Substitutions in a minibinder against an archaeal HEPN domain-containing protein

The target is a HEPN domain-containing protein from Candidatus Bathyarchaeota archaeon.

Target sequence: MHNFEAANLYCEGSETKFMREESRWWIEDAKRCLAKAERYLELGFYEDCVFNCQQALEKLFKGLSIVLLRKRPDKTHNLAKLYKALEKHVALNEELRDFLSLISPYYFITRYPDIAMGLPGEIITKSFAVECIAKTRRVFDCFQKFI

Starting binder sequence: MSEEFVKELEEMIDVVEDDAQTLQKRIEKSKDSKEKDKKEVESILEILKNLKKTVKTIPDKPEEAKILFRVAILLARIPFRIRRRRRRRRRRRR

Backbone model:
């Protein structure tokens, strides 16, 4: 997990450079998570696919909070709340907004690996993972000019 | 270990609860609301309230925590299905 402590990042001049570098780390990490999700889908690891979709979006929005709002991202996994802060910059349609709420709790699946092993297959199906990847890509496309 | 895990599980349940509450407010403000949608959201919120109480009383029992996690994930899908159903109803009327 990638954590940044906001209080240690505020100082004149050097903070602007550090925040710019931090936003790049968040956004590049978001892209890596999406790539991992795609690879996990190909390999049939649908839980890991969906987890990485959630992580990709969380990291994208946290990086964009720095880029677009010039402020430290909230410490939350709630994608709908993270997006709400960005909505005036990029409008997502109702379907994609609903998707953010749907996928938000999936950050928990692999944080404690032993707990995830008991999930029913019908909860995390191939078709659900495919849908998650497709919608995650669409959200990335909507924010493309900032990344 | 168990204290951090309980906190993370509570946060996940809160995320699901926030979403269901948002949907509930939208349904209550809508003049085209169906009773089925209202009842389903009320049921989810009641179950989530009980889940949060159960999480706070869990001893260090990983298998029970897995059950609570599974229930929360299943509950998270219901608001999405309700929203999809409501969108389809709006489209058919046009």
């Amino acid at each position: 997990m990638h954590n940044f402590e906001a209080a240690n990042l505020y100082c004149e001049g050097s903070e602007t450079k550090f925040m710019r570098e931090e936003s790049r780390w968040w956004i590049e990490d978001a892209k890596r998570c999406l790539a991992k999700a795609e690879r996990y889908l190909e390999l049939g690891f649908y839980e890991d696919c969906v987890f990485n979709c959630q992580q990709a979006l969380e990291k994208l929005f946290k990086g964009l909070s720095i880029v677009l709002l010039r402020k430290r991202p909230d410490k939350t996994h709630n994608l709908a709340k993270l997006y709400k802060a960005l909505e005036k910059h990029v409008a997502l349609n109702e379907e994609l907004r609903d998707f953010l709420s749907l996928i938000s709790p999936y950050y928990f699946i692999t944080r404690y690996p032993d707990i995830a092993m008991g999930l029913p297959g019908e909860i995390i199906t191939k078709s659900f993972a495919v849908e998650c990847i497709a919608k995650t890509r669409r959200v990335f496309d909507c924010f493309q000019k900032f990344i | 270990m168990s204290e951090e895990f309980v906190k993370e599980l509570e946060e996940m349940i809160d995320v699901v609860e926030d979403d269901a509450q948002t949907l509930q407010k939208r349904i209550e403000k809508s003049k085209d609301s169906k009773e089925k949608d209202k009842k389903e959201v009320e049921s989810i919120l009641e179950i989530l309230k009980n889940l949060k109480k159960t999480v706070k009383t869990i001893p260090d029992k990983p298998e029970e925590a897995k059950i609570l996690f599974r229930v929360a994930i299943l509950l998270a899908r219901i608001p999405f299905r309700i929203r999809r159903r409501r969108r389809r109803r709006r489209r058919r009327r046009r």

All structures here are computed rather than measured, and every statement about binding is a prediction drawn from a modelled interface.

1. I67K, in helix 3 of the binder, is predicted to improve binding over the starting design. Neither isoleucine nor lysine keeps a steady hold on the target, so direct contacts do not explain the gain. Elsewhere, binder E11 acquires hydrogen bonds to target T76 and the backbone of H77, and binder R70 bonds to the backbone of target I115. Binder D19 gives up its hydrogen bond to target S101, and binder R87 stops resting against target E94. The effect is presumably indirect. This mutant becomes the current lead.

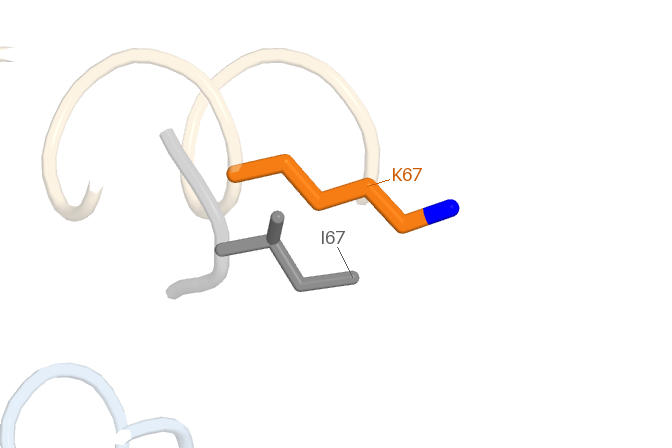
I67K, with the old side chain in gray and the new one in orange; target residues, blue in the close-ups, are too distant to appear here. Only one of the repeated predictions is pictured each time, with dashes for its possible hydrogen bonds; the discussion ignores those that don't recur across predictions.

2. F5L, in helix 1, leaves computed binding about the same. Leucine lies against target Y112 as phenylalanine does, which suggests that an aliphatic side chain can serve here as well as an aromatic ring. New contacts elsewhere, including a salt bridge from binder D18 to target K81, bring no net advantage. The lead keeps F5.

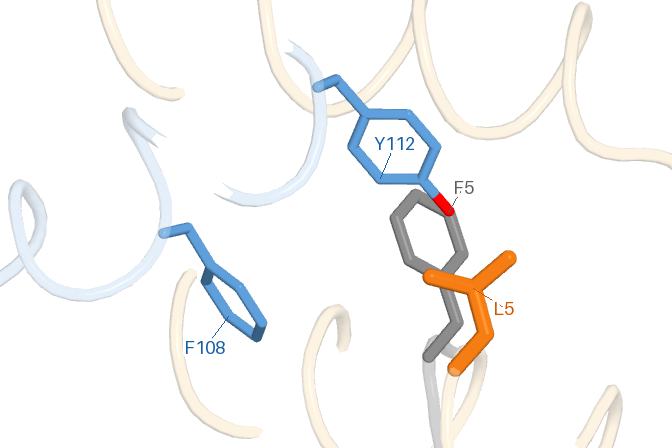
F5L beside target F108 and Y112.

3. R83I, in helix 3, is predicted to impair binding severely. In the current lead, the arginine rests against target D98 and forms a salt bridge with it. Isoleucine cannot pair with a carboxylate, and its β-branched side chain is less suited to a helix. However, the mutant cannot be placed reliably on the target, so there are no new contacts to show whether either property is responsible. The substitution is dropped.

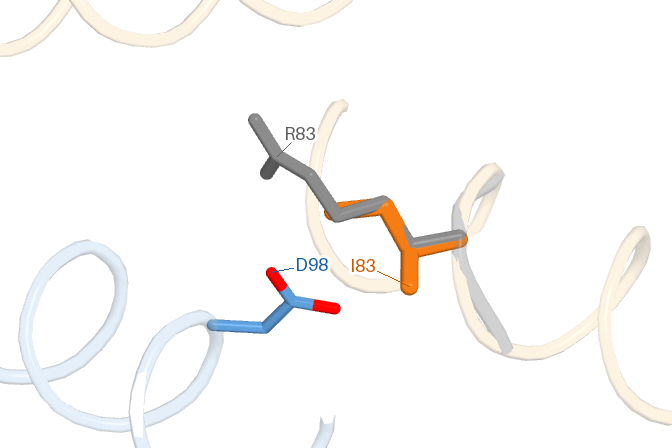
R83I near target D98, with the mutant laid onto the earlier design's pose.

4. With R84Q, one position along helix 3, predicted binding is essentially unchanged. The arginine forms a salt bridge with target E131, whereas the neutral glutamine finds no lasting partner. That ion pair apparently contributes little, as is common when charged groups can be solvated by water instead. R84 stays.

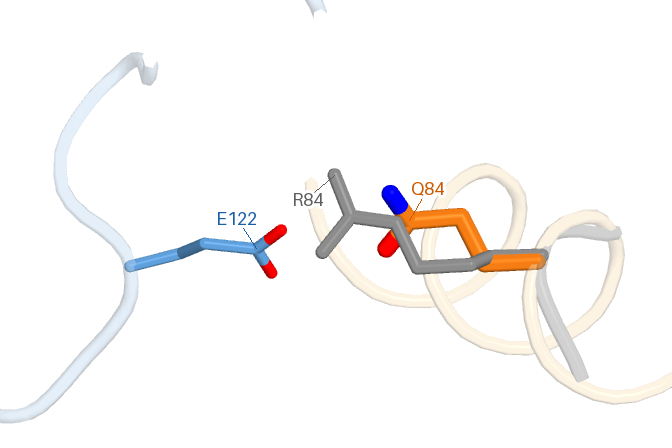
R84Q and target E122, with the old binder laid onto the new pose.

5. E8G, in helix 1, makes little difference to computed binding. The glutamate forms a salt bridge with target R111, lies against F108 and shares a backbone hydrogen bond with Y107; glycine only grazes target Y107 and F108. Binder E11 and R70 also lose hydrogen bonds. Gains elsewhere may compensate, since binder D18 pairs with target K81, binder D19 bonds to target S101, and binder F69 meets target I109. The glycine is not retained.

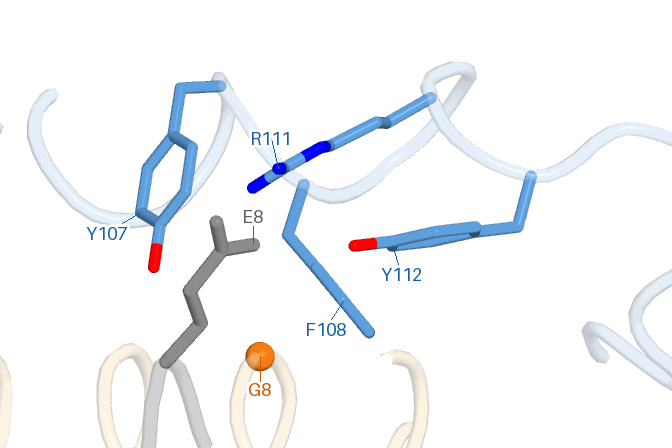
E8G among target Y107, F108, R111 and Y112.

6. Computed binding holds roughly level with R84G, in helix 3. The salt bridge to target E131 again disappears with nothing in its place, and binder E11 loses its hydrogen bond to target T76. Since both glutamine and glycine are tolerated, the side chain at binder position 84 seems to bear little of the load. The current lead is unchanged.

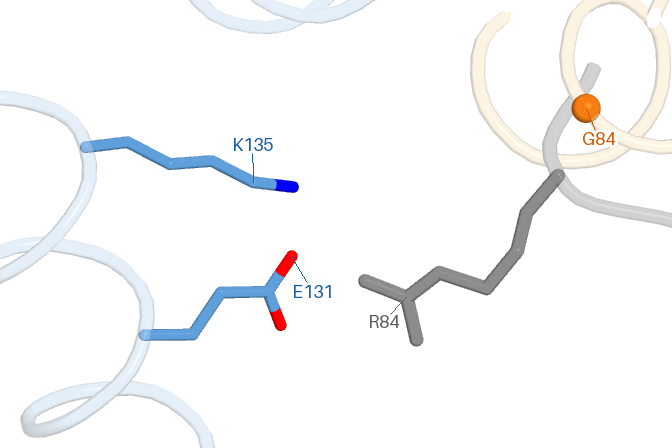
R84G with target E131 and K135.

7. With E8D, in helix 1, the modelled interface improves greatly. Aspartate is shorter by a methylene group, yet it preserves the salt bridge to target R111 and the contact with F108. It exchanges the backbone hydrogen bond with target Y107 for close contact and a hydrogen bond with target Y112. Farther away, binder D19 settles against target L102, and binder I73 against target I109 and I123. Because removing the glutamate side chain costs little, charge alone is an unlikely explanation. More plausibly, the shorter acid fits this site in a way that lets both binder helices seat better. The current lead is now E8D/I67K.

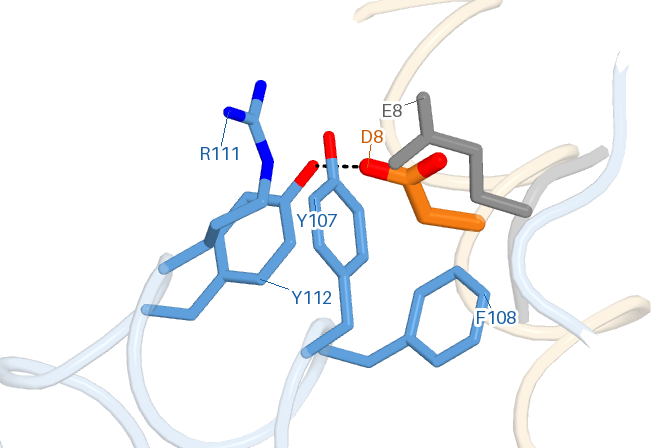
E8D surrounded by target Y107, F108, R111 and Y112.

8. Computed binding goes down with R70I, in helix 3. The arginine stretches along target I115 and L119 and donates a hydrogen bond to the I115 backbone. Isoleucine keeps only the contact with L119. Helix 1 suffers too, as binder M12, D19 and T22 part from target I109, L102 and D98, respectively. A likely reading is that this patch, although nonpolar in its side chains, suits a long residue with a polar tip that can reach the backbone. The lead keeps R70.

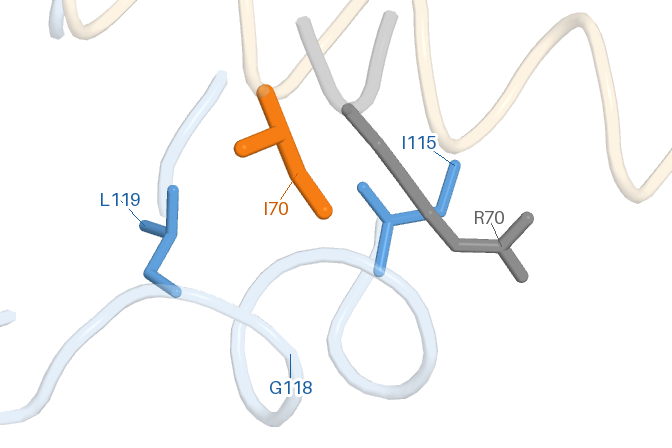
R70I next to target I115, G118 and L119.

9. D19F, in helix 1, is predicted to improve binding. Both side chains lie against target S101 and L102, and phenylalanine forfeits the aspartate's hydrogen bond to the L102 backbone. A ring probably suits the site because it can cover the leucine without the cost of stripping water from a charge. The binder also shifts, which may contribute: its A65, K66 and F69 gain contact with target I115, L119 and I109, respectively, while its V15 and F69 leave target F108. The substitution is carried forward, making E8D/D19F/I67K the current lead.

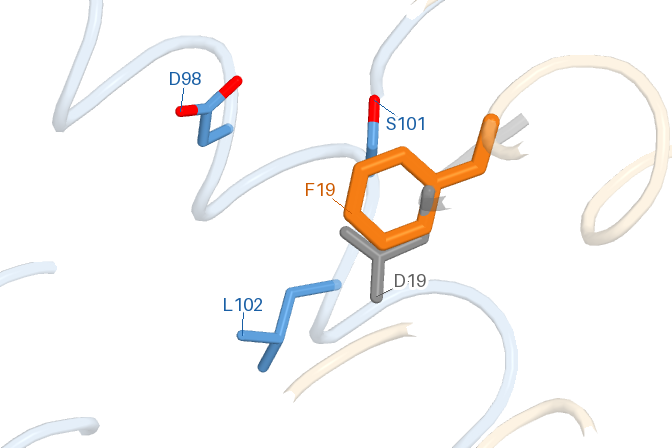
D19F with target D98, S101 and L102.

10. The modelled interface deteriorates with R77L, in helix 3. The arginine only brushes target P120 and G121, and leucine only brushes P120, so the local contacts hardly account for the decline. Elsewhere, binder V16, A65 and K66 lose their respective contacts with target P105, I115 and L119, while binder F69 and R70 regain target F108 and I115. The substitution is set aside.

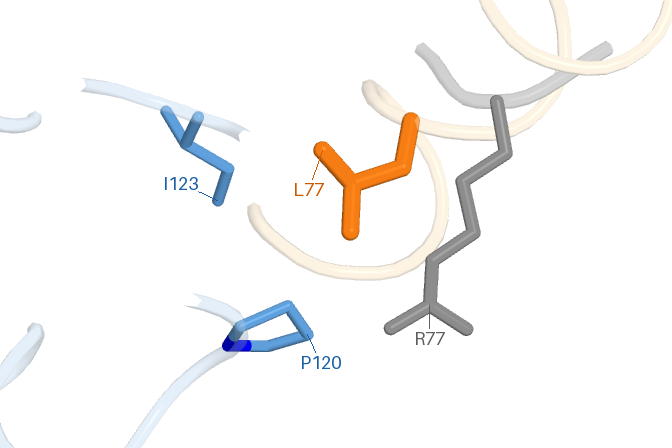
R77L near target P120 and I123, with the old binder laid onto the new pose.

11. E11H, in helix 1, sends computed binding sharply down. In the current lead the glutamate lies against target F108, but the histidine mutant has no dependable placement on the target. A rigid, mostly neutral ring may be a poor replacement for a flexible acid here, although the effects of shape and charge cannot be separated. E11 is kept.

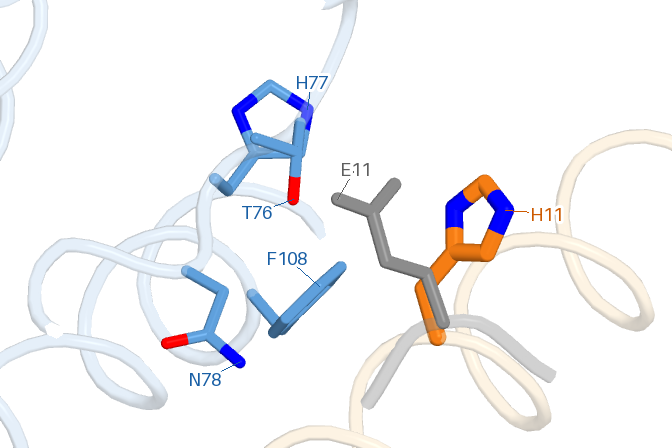
E11H with target T76, H77, N78 and F108.

12. R83L, in helix 3, is predicted to leave binding much as it is. The arginine touches target E95 and pairs with D98, but it also sits near the like charge of target K135. Leucine rests against D98, shedding both the attraction and the repulsion, which may roughly cancel. The salt bridge is therefore dispensable in this lead, and the large loss with R83I may reflect β-branching or the different design in which it is made. The rearrangements noted for R77L recur here without penalty, so they are a doubtful explanation for that mutant's decline. The lead retains R83.

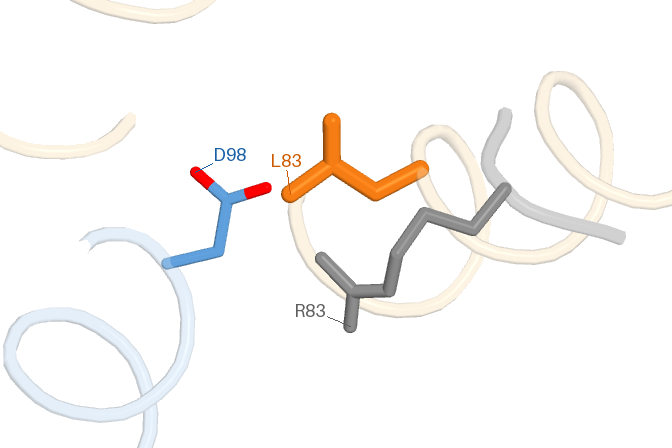
R83L beside target D98, with the old binder laid onto the new pose.

13. R84Q, now made in helix 3 of E8D/D19F/I67K, has no appreciable effect on computed binding. In this setting neither arginine nor glutamine engages the target steadily. Other contacts are traded: binder F19 reaches target D98, for example, while binder M12 loses target I109. Position 84 again appears tolerant, and the current lead stands.

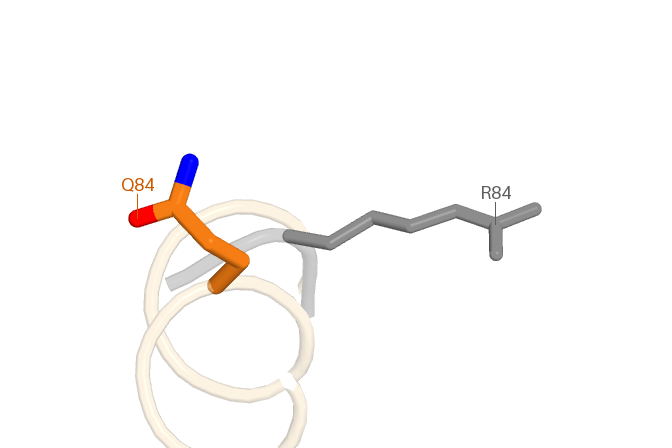
R84Q, with the old binder laid onto the new pose and no target residue near enough to be drawn.

14. With M12A, in helix 1, the modelled interface deteriorates greatly. Methionine spans target F108 and I109, whereas alanine reaches only F108. The binder moves, separating its E11 from target F108 and its V16 from target P105, and breaking the hydrogen bond from its D18 to target N78. The preceding mutant loses the I109 contact harmlessly, so the methionine probably matters more broadly, as nonpolar bulk that holds helix 1 in position. The alanine is discarded.

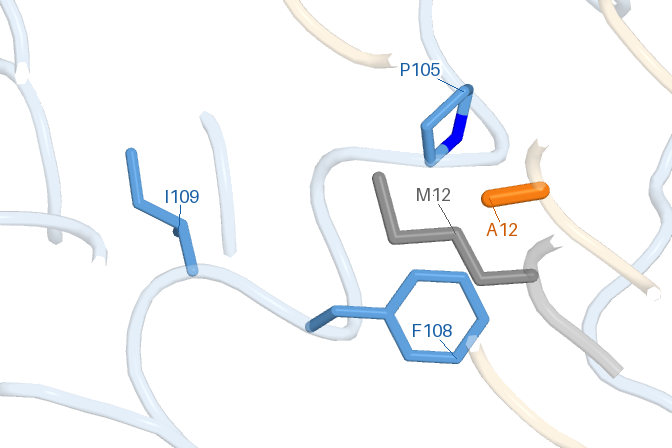
M12A facing target P105, F108 and I109.

15. F5H, in helix 1, leaves predicted binding about level. Phenylalanine lies against target Y112 and I115, while the more polar histidine meets target R111 in a shifted pose. Binder D8 transfers its hydrogen bond and close contact from target Y112 to Y107, and binder M12 reaches target H77. Taken with F5L, this suggests that position 5 accepts varied side chains. The substitution is not adopted.

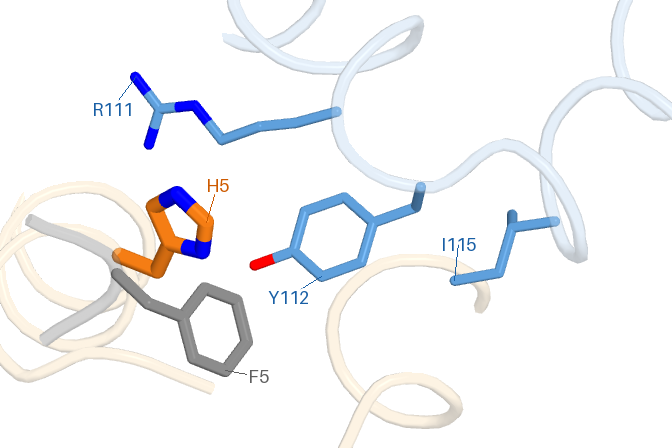
F5H with target R111, Y112 and I115.

The best design overall is E8D/D19F/I67K. Its predicted binding is far better than that of the starting design, and its interface is modelled with confidence.

Final binder sequence: MSEEFVKDLEEMIDVVEDFAQTLQKRIEKSKDSKEKDKKEVESILEILKNLKKTVKTIPDKPEEAKKLFRVAILLARIPFRIRRRRRRRRRRRR

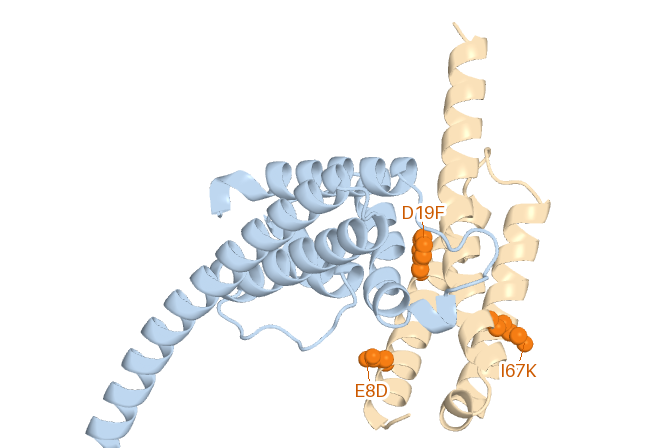
The whole final complex, with the target in pale blue, the binder in pale orange and the side chains of E8D/D19F/I67K as orange spheres.

The predictions favor a binder that lays helices 1 and 3 over the target's largely nonpolar surface from L102 through P105, F108, I109 and Y112 to I115. On binder helix 1, they favor a short acid at position 8 to engage target R111 and Y112, and glutamate over histidine at position 11, beside target F108. They also favor a long nonpolar side chain at position 12, across target F108 and I109, and phenylalanine over aspartate at position 19, against target S101 and L102.

On binder helix 3, F69 lies among target I109, Y112, I115 and A116, though no mutant tests its importance. Arginine is preferred to isoleucine at position 70, possibly for its reach and hydrogen bonding near target I115 and L119, although those contacts are not steady in the final model. Lysine at binder position 67 and arginine at 77 are also favored, for reasons the contacts leave unclear.

The substitutions to avoid, by these predictions, are M12A, E11H, R70I, R77L and R83I, the last at a position where leucine is tolerated in a later lead. Binder positions 5 and 84 accept every replacement tried, and the salt bridges from binder R83 and R84 can each be lost with little change in computed binding.